The target is a DUF3783 domain-containing protein from Deferribacter.

Target sequence: MSGKKVLACGLDGEQKDLLMDLCSQKGFDYIFAYRNQDDLLIKDILNGAGNFEKGDIHSEVLIMFAGAEQNEIIDFIESYKKVDLPKPLFCMVTEHNLNWSLKELLDHLVKEREEVKRYMQNRNNNK

Starting nanobody (numbered sequentially along the chain): DVQLQASGGGSVQAGGSLRLSCVASQNILDFISMGWYRQVPGSQRERVALINNNGAEYAGSVEGRFTISRDNAKNSIYLQMNNLKPEDSAVYYCRAVDRRIYWGQGTQVTVSS

Here is the predicted structure of the unmutated complex.
């Protein structure tokens, strides 16, 4: 089995090229997913199901790590932040989210981001 | 700002060889990657070769014929192009990446049949 992978959504053109450069430098394989794969399970996308070179691009940017150790993920994220790429939803593959559809994953991550934002605002207000 | 100076283009008969050079204005060890792209008028630039600390990668159309290398002491990368074909004719661009993408001026390669 090849080692560590990145599953990415929401990047186009030059942004995809830049992510591929970063993946190559860090020793990650990569898969780009598109809106026509929204109903596919994450595990199936990671195994190459419905992998097209083109398609409608998601409005949210996703960077999802598979098969990498925690230190490798942290190193990748720190390098990602230094390049001119949009701020993404970061996540890791888990035993649970492998069985989600791509749409379910993205919807979950967006909701989680909004909940964290509200929590941090409430903490600041209650100081 | 990063400046990239490409050279070594020219005209050659099919089956011939050329060597492209690209000199960077700063230490190339600071780049995530460097590489060569080419463009035929009316088309998008396509990746030809890339080099980083993990090694080199090539487009399938040039694998086995082209070799990218770097000389850190000279802040340079090279593209050795062997067994050139008419379809290799294009403007070749040096590219470097750190925070963003930097492009050199193009150098024309023309392969006659």
């Amino acid at each position: 089995m090849s080692g560590k992978k990145v599953l990415a959504c929401g990047l186009d053109g030059e942004q995809k090229d830049l992510l591929m450069d970063l993946c190559s430098q860090k020793g990650f394989d990569y898969i780009f997913a598109y809106r026509n794969q929204d109903d596919l399970l994450i595990k199936d996308i990671l195994n190459g199901a419905g992998n097209f070179e083109k398609g409608d691009i998601h409005s949210e940017v996703l960077i999802m790590f598979a098969g990498a150790e925690q230190n490798e993920i942290i190193d990748f994220i720190e390098s990602y932040k230094k390049v001119d790429l949009p701020k993404p939803l970061f996540c890791m593959v888990t035993e649970h989210n492998l069985n989600w559809s791509l749409k379910e994953l993205l919807d979950h991550l967006v909701k989680e981001r909004e909940e964290v934002k509200r929590y941090m605002q409430n903490r600041n207000n209650n100081k | 700002d990063v400046q990239l100076q490409a050279s070594g283009g020219g005209s050659v008969q099919a089956g011939g060889s050329l060597r492209l050079s690209c000199v960077a204005s700063q230490n190339i060890l600071d780049f995530i990657s460097m590489g060569w792209y080419r463009q035929v008028p009316g088309s998008q630039r396509e990746r030809v070769a890339l080099i980083n600390n993990n090694g080199a990668e090539y487009a399938g159309s040039v694998e086995g014929r082209f070799t990218i290398s770097r000389d850190n002491a000279k802040n340079s990368i090279y593209l050795q192009m062997n067994n050139l074909k008419p379809e290799d004719s294009a403007v070749y661009y040096c590219r470097a990446v750190d925070r963003r993408i930097y492009w050199g001026q193009g150098t024309q390669v023309t392969v006659s049949s």

All structures and effects described here come from a prediction model, not from measurement, and real binding may differ.

## Mutant 1: I101→K

The binder's I101, in CDR3, rests against E14 on a target helix. As long as I101→K is included, the binder is predicted to fall far short of the starting design. The model cannot place the mutant reliably. Lysine might seem a natural partner for glutamate, but this spot probably depends on the compact, nonpolar bulk of isoleucine. I101 stays.

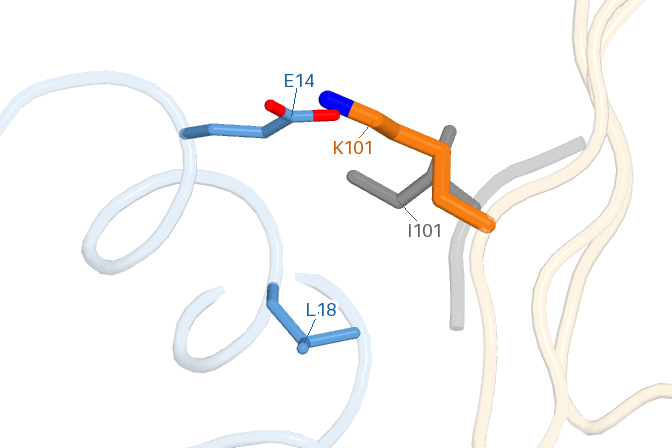
I101→K laid onto the earlier design's pose, with the old side chain in gray, the new one in orange and target E14 and L18 in blue. Throughout, dashed lines are the polar contacts of just the one model drawn; the text counts only contacts that most of the models share.

## Mutant 2: S33→D

S33, in CDR1, lies against the target's D21 and hydrogen-bonds to it. In the S33→D variant, the binder's predicted hold on the target is much weaker. No dependable binding mode emerges. The likely cause is repulsion, since the substitution sets one negative carboxylate beside another, and it is dropped.

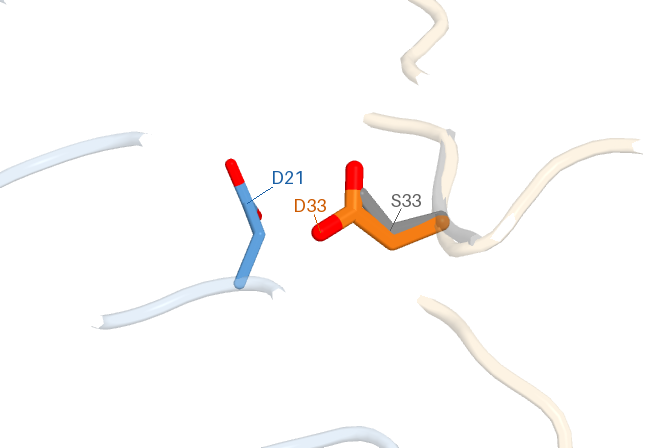
S33→D laid onto the earlier design's pose, beside target D21.

## Mutant 3: R95→I

R95, at the base of CDR3, forms a salt bridge with target D21. By the model's reckoning, the R95→I variant is a far weaker binder than the best design so far, still the starting one. Its position on the target is uncertain. Isoleucine has neither the reach nor the charge to pair with D21, which suggests that the salt bridge is an anchor. R95 is retained.

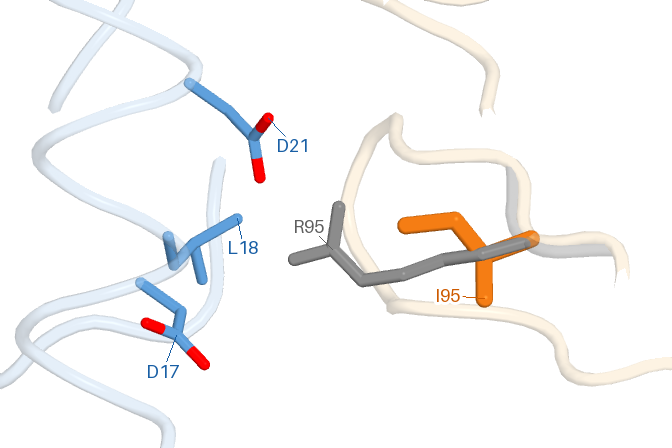
R95→I laid onto the earlier design's pose, with target D17, L18 and D21.

## Mutant 4: S33→A

This substitution removes the hydroxyl through which the binder's S33 bonds to target D21. With S33→A included, the binder is expected to outbind the best design so far. A33 only grazes D21, while the binder's I101 gains a contact with target L18.

The hydrogen bond appears dispensable, perhaps because D21 already has charged partners in R95 and the framework residue R47. A small, neutral side chain may let the binder settle more closely against the helix. S33→A is carried forward.

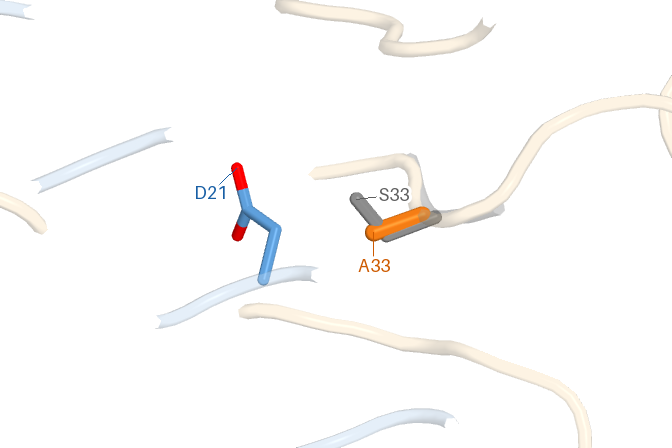
S33→A next to target D21.

## Mutant 5: I101→L

The binder's I101 now leans on both E14 and L18 of the target. In the I101→L variant, the modelled hold on the target is much weaker, and the model finds no convincing arrangement for the pair. Leucine matches isoleucine in size and is similarly hydrophobic, but it branches one carbon farther from the backbone. Shape therefore seems to matter here, and I101 stays.

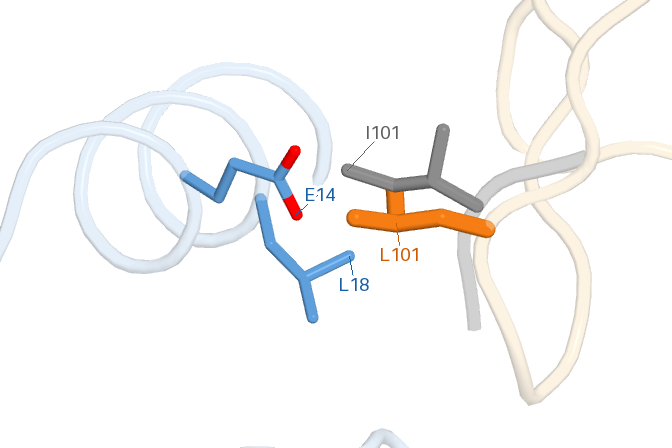
I101→L with target E14 and L18.

## Mutant 6: R95→K

Lysine preserves the positive charge that the binder's R95 offers to target D21. By the model's reckoning, R95→K makes a much poorer binder than the best design so far. The mutant has no well-defined placement. With both isoleucine and lysine faring badly, the site probably needs arginine's longer reach and its flat guanidinium group, which can engage both oxygens of a carboxylate. The substitution is discarded.

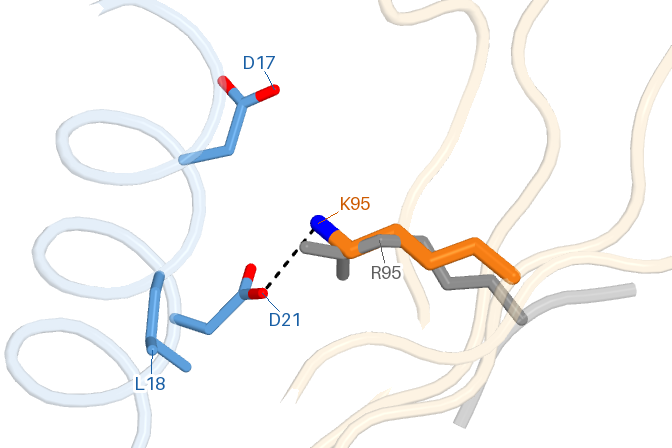
R95→K with target D17, L18 and D21.

## Mutant 7: R99→D

R99, in CDR3, meets a second patch of the target. It hydrogen-bonds to the backbone of K82, lies along V83 and makes a backbone-to-backbone hydrogen bond with D84. As long as R99→D is included, the binder is predicted to trail the best design so far by a wide margin. The docking becomes unreliable. Aspartate gives up arginine's length and hydrogen-bond donors, and its negative charge may also be repelled by D84. R99 is kept.

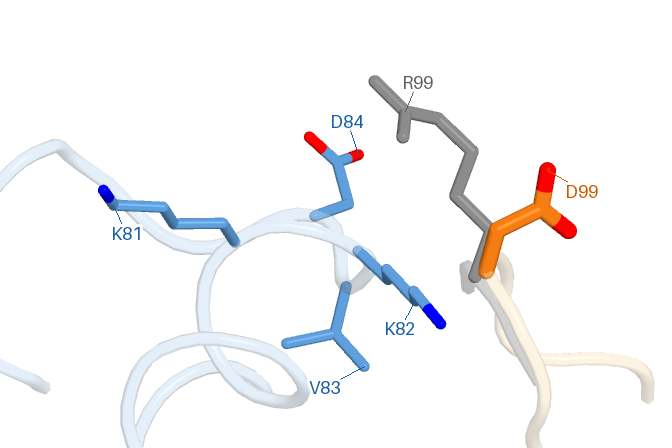
R99→D laid onto the earlier design's pose, with target K81, K82, V83 and D84.

## Mutant 8: I32→F

I32, in CDR1, sits against D21 and Q25, one turn apart on the target helix. In the I32→F variant, the computed hold on the target is far weaker. The model does not settle on a complex. A rigid aromatic ring may simply not fit the space that isoleucine fills, so I32 remains.

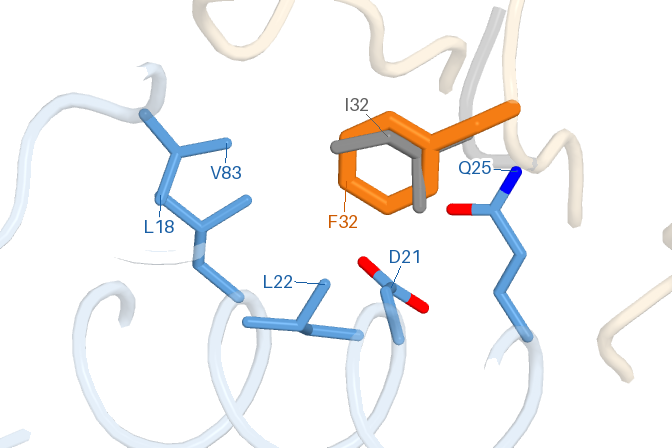
I32→F with target L18, D21, L22, Q25 and V83.

## Mutant 9: I32→V

Valine trims one carbon from the binder's I32, which touches target D21 and Q25, while keeping its branching. The model rates the I32→V variant a far weaker binder than the best design so far. Again no trustworthy placement results. Since larger and smaller hydrophobic residues both do badly, the fit is probably close, with valine leaving a gap. The substitution is dropped.

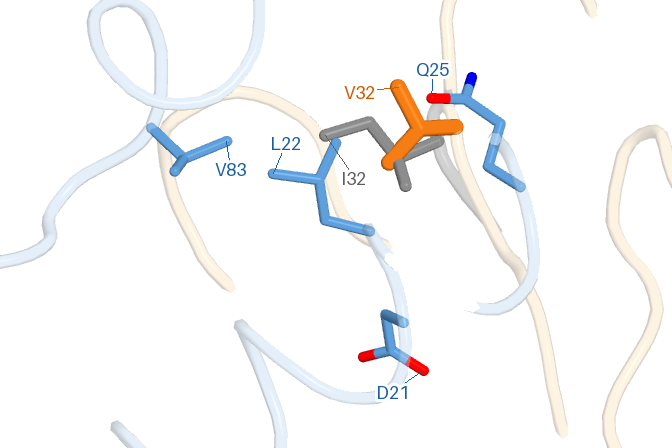
I32→V laid onto the earlier design's pose, with target D21, L22, Q25 and V83.

## Mutant 10: N53→S

N53, in CDR2, has no consistent contact with the target. With N53→S included, the binder is predicted to outperform the best design so far. S53 makes only a glancing contact with target Q25, too little to explain the gain. The smaller residue may help the loop present its neighbours. N53→S joins S33→A.

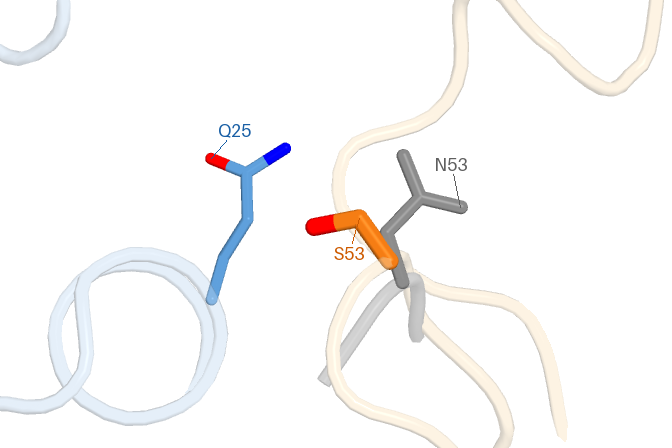
N53→S near target Q25.

## Mutant 11: F31→L

F31, in CDR1, just brushes target Q25. In the F31→L variant, the binder's predicted hold on the target is stronger. L31 brushes Q25 just as lightly, so the contacts do not account for the improvement. An indirect effect on the adjacent I32 is possible. The design now carries F31→L + S33→A + N53→S.

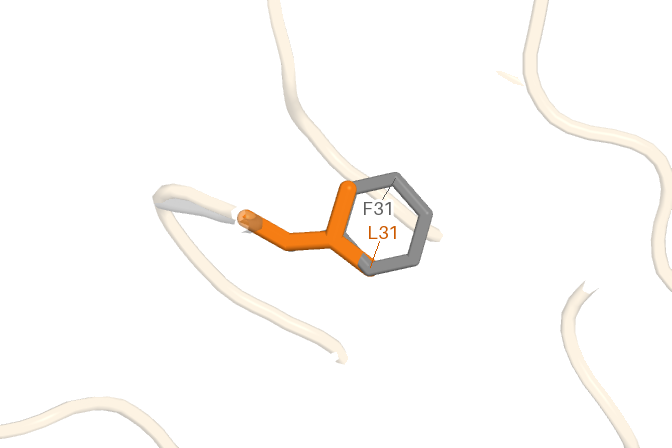
F31→L, with no target residue close enough to be drawn.

## Mutant 12: I101→L

Leucine is tried again in the updated design, where the binder's I101 rests on target D17 and L18. By the model's reckoning, this variant binds far more weakly than the best design so far. Its placement is once more unresolved. The same result in two backgrounds strengthens the inference that this stretch of helix suits isoleucine's particular shape. I101 stays.

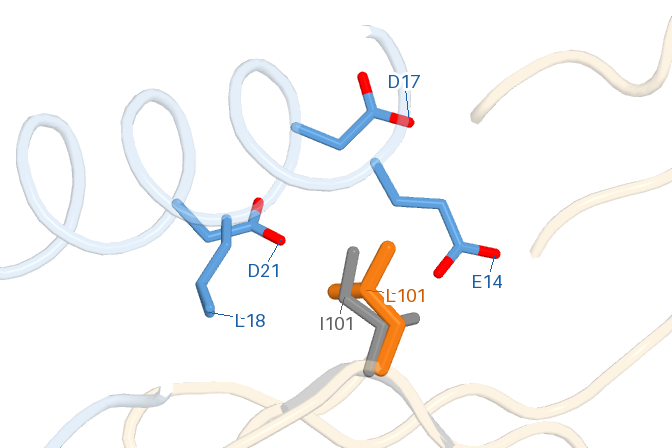
I101→L with target E14, D17, L18 and D21.

## Mutant 13: D98→A

D98, in CDR3, makes only faint contact with target L18 and V83. As long as D98→A is included, the binder is expected to track the best design so far closely. A98 has the same faint contacts, while the neighbouring R99 gains a salt bridge and closer contact with target D84. Removing the adjacent negative charge may free that arginine, but the extra interaction brings no clear benefit. D98 is retained.

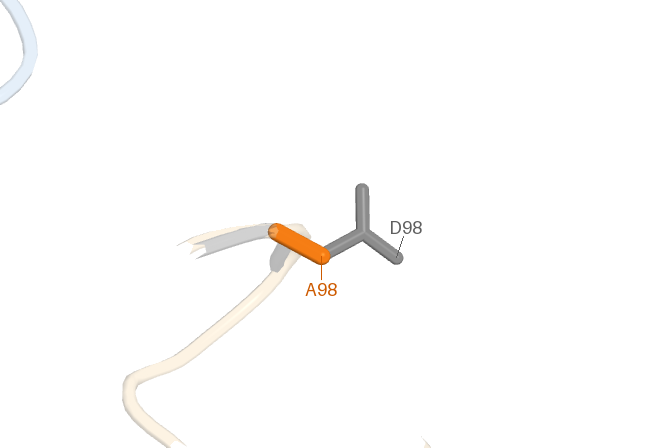
D98→A, with no target residue near enough to be shown.

## Mutant 14: I32→Q

The binder's I32 now nestles against target D21, L22 and Q25. In the I32→Q variant, the modelled hold on the target is much weaker. No reliable complex is found. Glutamine could in principle hydrogen-bond to D21 or Q25, but the site probably rewards snug contact with L22 and the carbon portions of those polar residues. I32 stays.

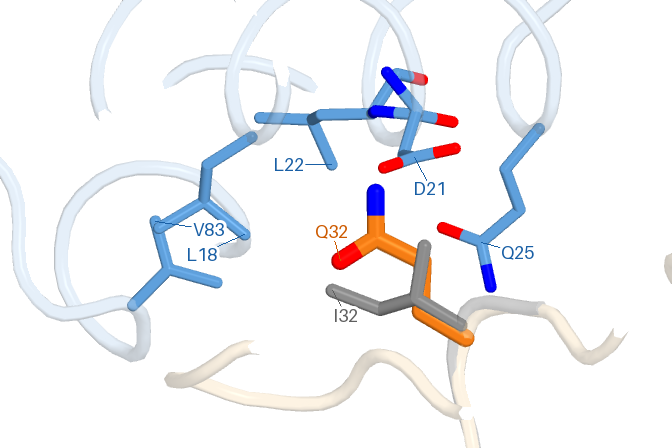
I32→Q laid onto the earlier design's pose, with target L18, D21, L22, Q25 and V83.

## Mutant 15: R99→I

In the current design, the binder's R99 holds target D84 through a backbone-to-backbone hydrogen bond. The model judges the R99→I variant a much weaker binder than the best design so far, and cannot position it with confidence.

Isoleucine can make backbone bonds too, so that contact alone does not explain the loss. Like aspartate, it is shorter than arginine and lacks the positive charge, which may matter near D84 even without a steady salt bridge. R99 is kept.

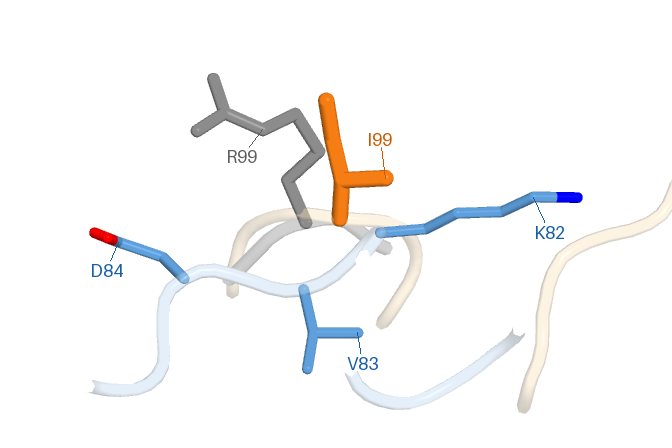
R99→I laid onto the earlier design's pose, with target K82, V83 and D84.

## Mutant 16: N52→S

N52, in CDR2, hydrogen-bonds to target S24. With N52→S included, the binder is predicted to underperform the best design so far badly. S52 lies against target Q25 instead, and the bond to S24 is gone. Farther away, the binder's I32 loses target L22 and its I101 loses D17. Serine is probably too short to make the bond, which may help hold the whole binder in register along the helix. N52 stays.

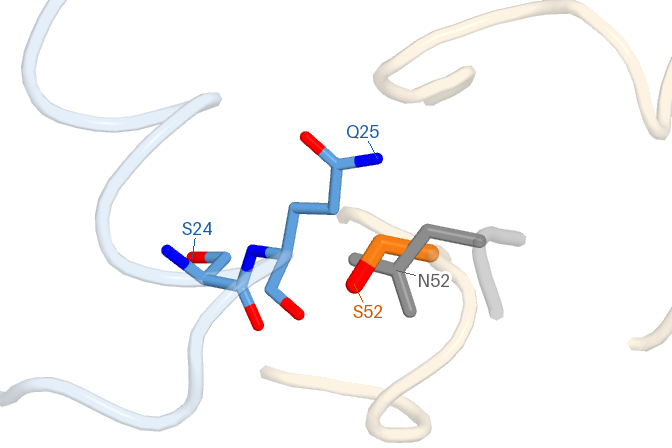
N52→S with target S24 and Q25.

## Mutant 17: L50→F

L50, in CDR2, lightly skims target D21 and S24. In the L50→F variant, the predicted hold on the target is far weaker. The model offers no credible placement. Light contact need not mean spare room, and the ring may crowd the helix or the binder side chains around it. L50 is retained.

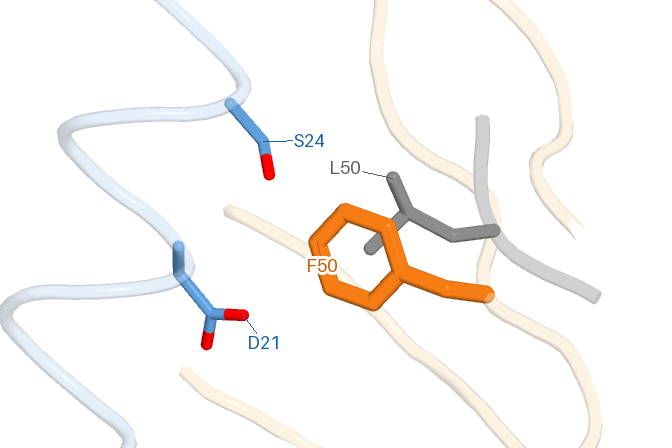
L50→F with target D21 and S24.

## The best design and what the target wants

The best design overall is mutant 11, which carries F31→L + S33→A + N53→S. It is predicted to bind far better than the starting nanobody, although the model is only moderately confident of its interface.

Final sequence: DVQLQASGGGSVQAGGSLRLSCVASQNILDLIAMGWYRQVPGSQRERVALINSNGAEYAGSVEGRFTISRDNAKNSIYLQMNNLKPEDSAVYYCRAVDRRIYWGQGTQVTVSS

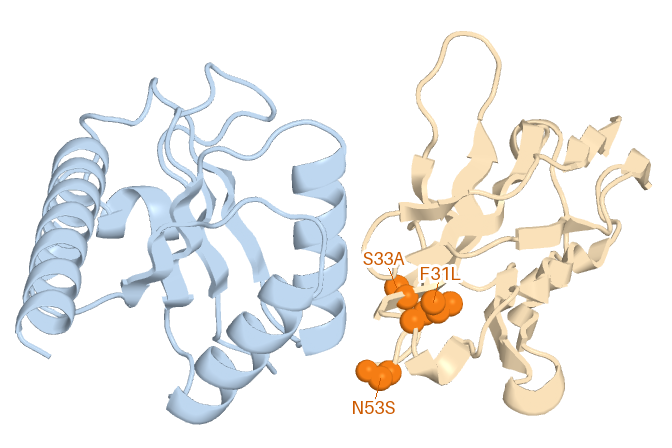
The whole final complex, with the target in pale blue, the binder in pale orange and the side chains that differ from the start as orange spheres.

The predictions favor a binder that follows the target's helix from D17 to Q25, with a close-fitting isoleucine toward each end. The binder's I32 covers D21, L22 and Q25, and its I101 covers D17 and L18. Between them, target D21 is best met by arginine at binder position 95, for which lysine is no substitute. Target S24 takes hydrogen bonds from the binder's N52 and E57, and asparagine is preferred to serine at 52.

At the target's D84 loop, the predictions favor keeping the binder's R99, which bonds through its backbone. R100 adds a salt bridge to D84, and V97 rests on D21, though neither these positions nor E57 are tested by substitution.

The modelled gains all come from smaller side chains that end up with little target contact: leucine at 31, alanine at 33 and serine at 53. Position 98 accepts either aspartate or alanine. The predictions argue against negative charge at 33 or 99, an aromatic ring at 32 or 50, and even conservative replacements for the binder's I32, N52, R95 and I101.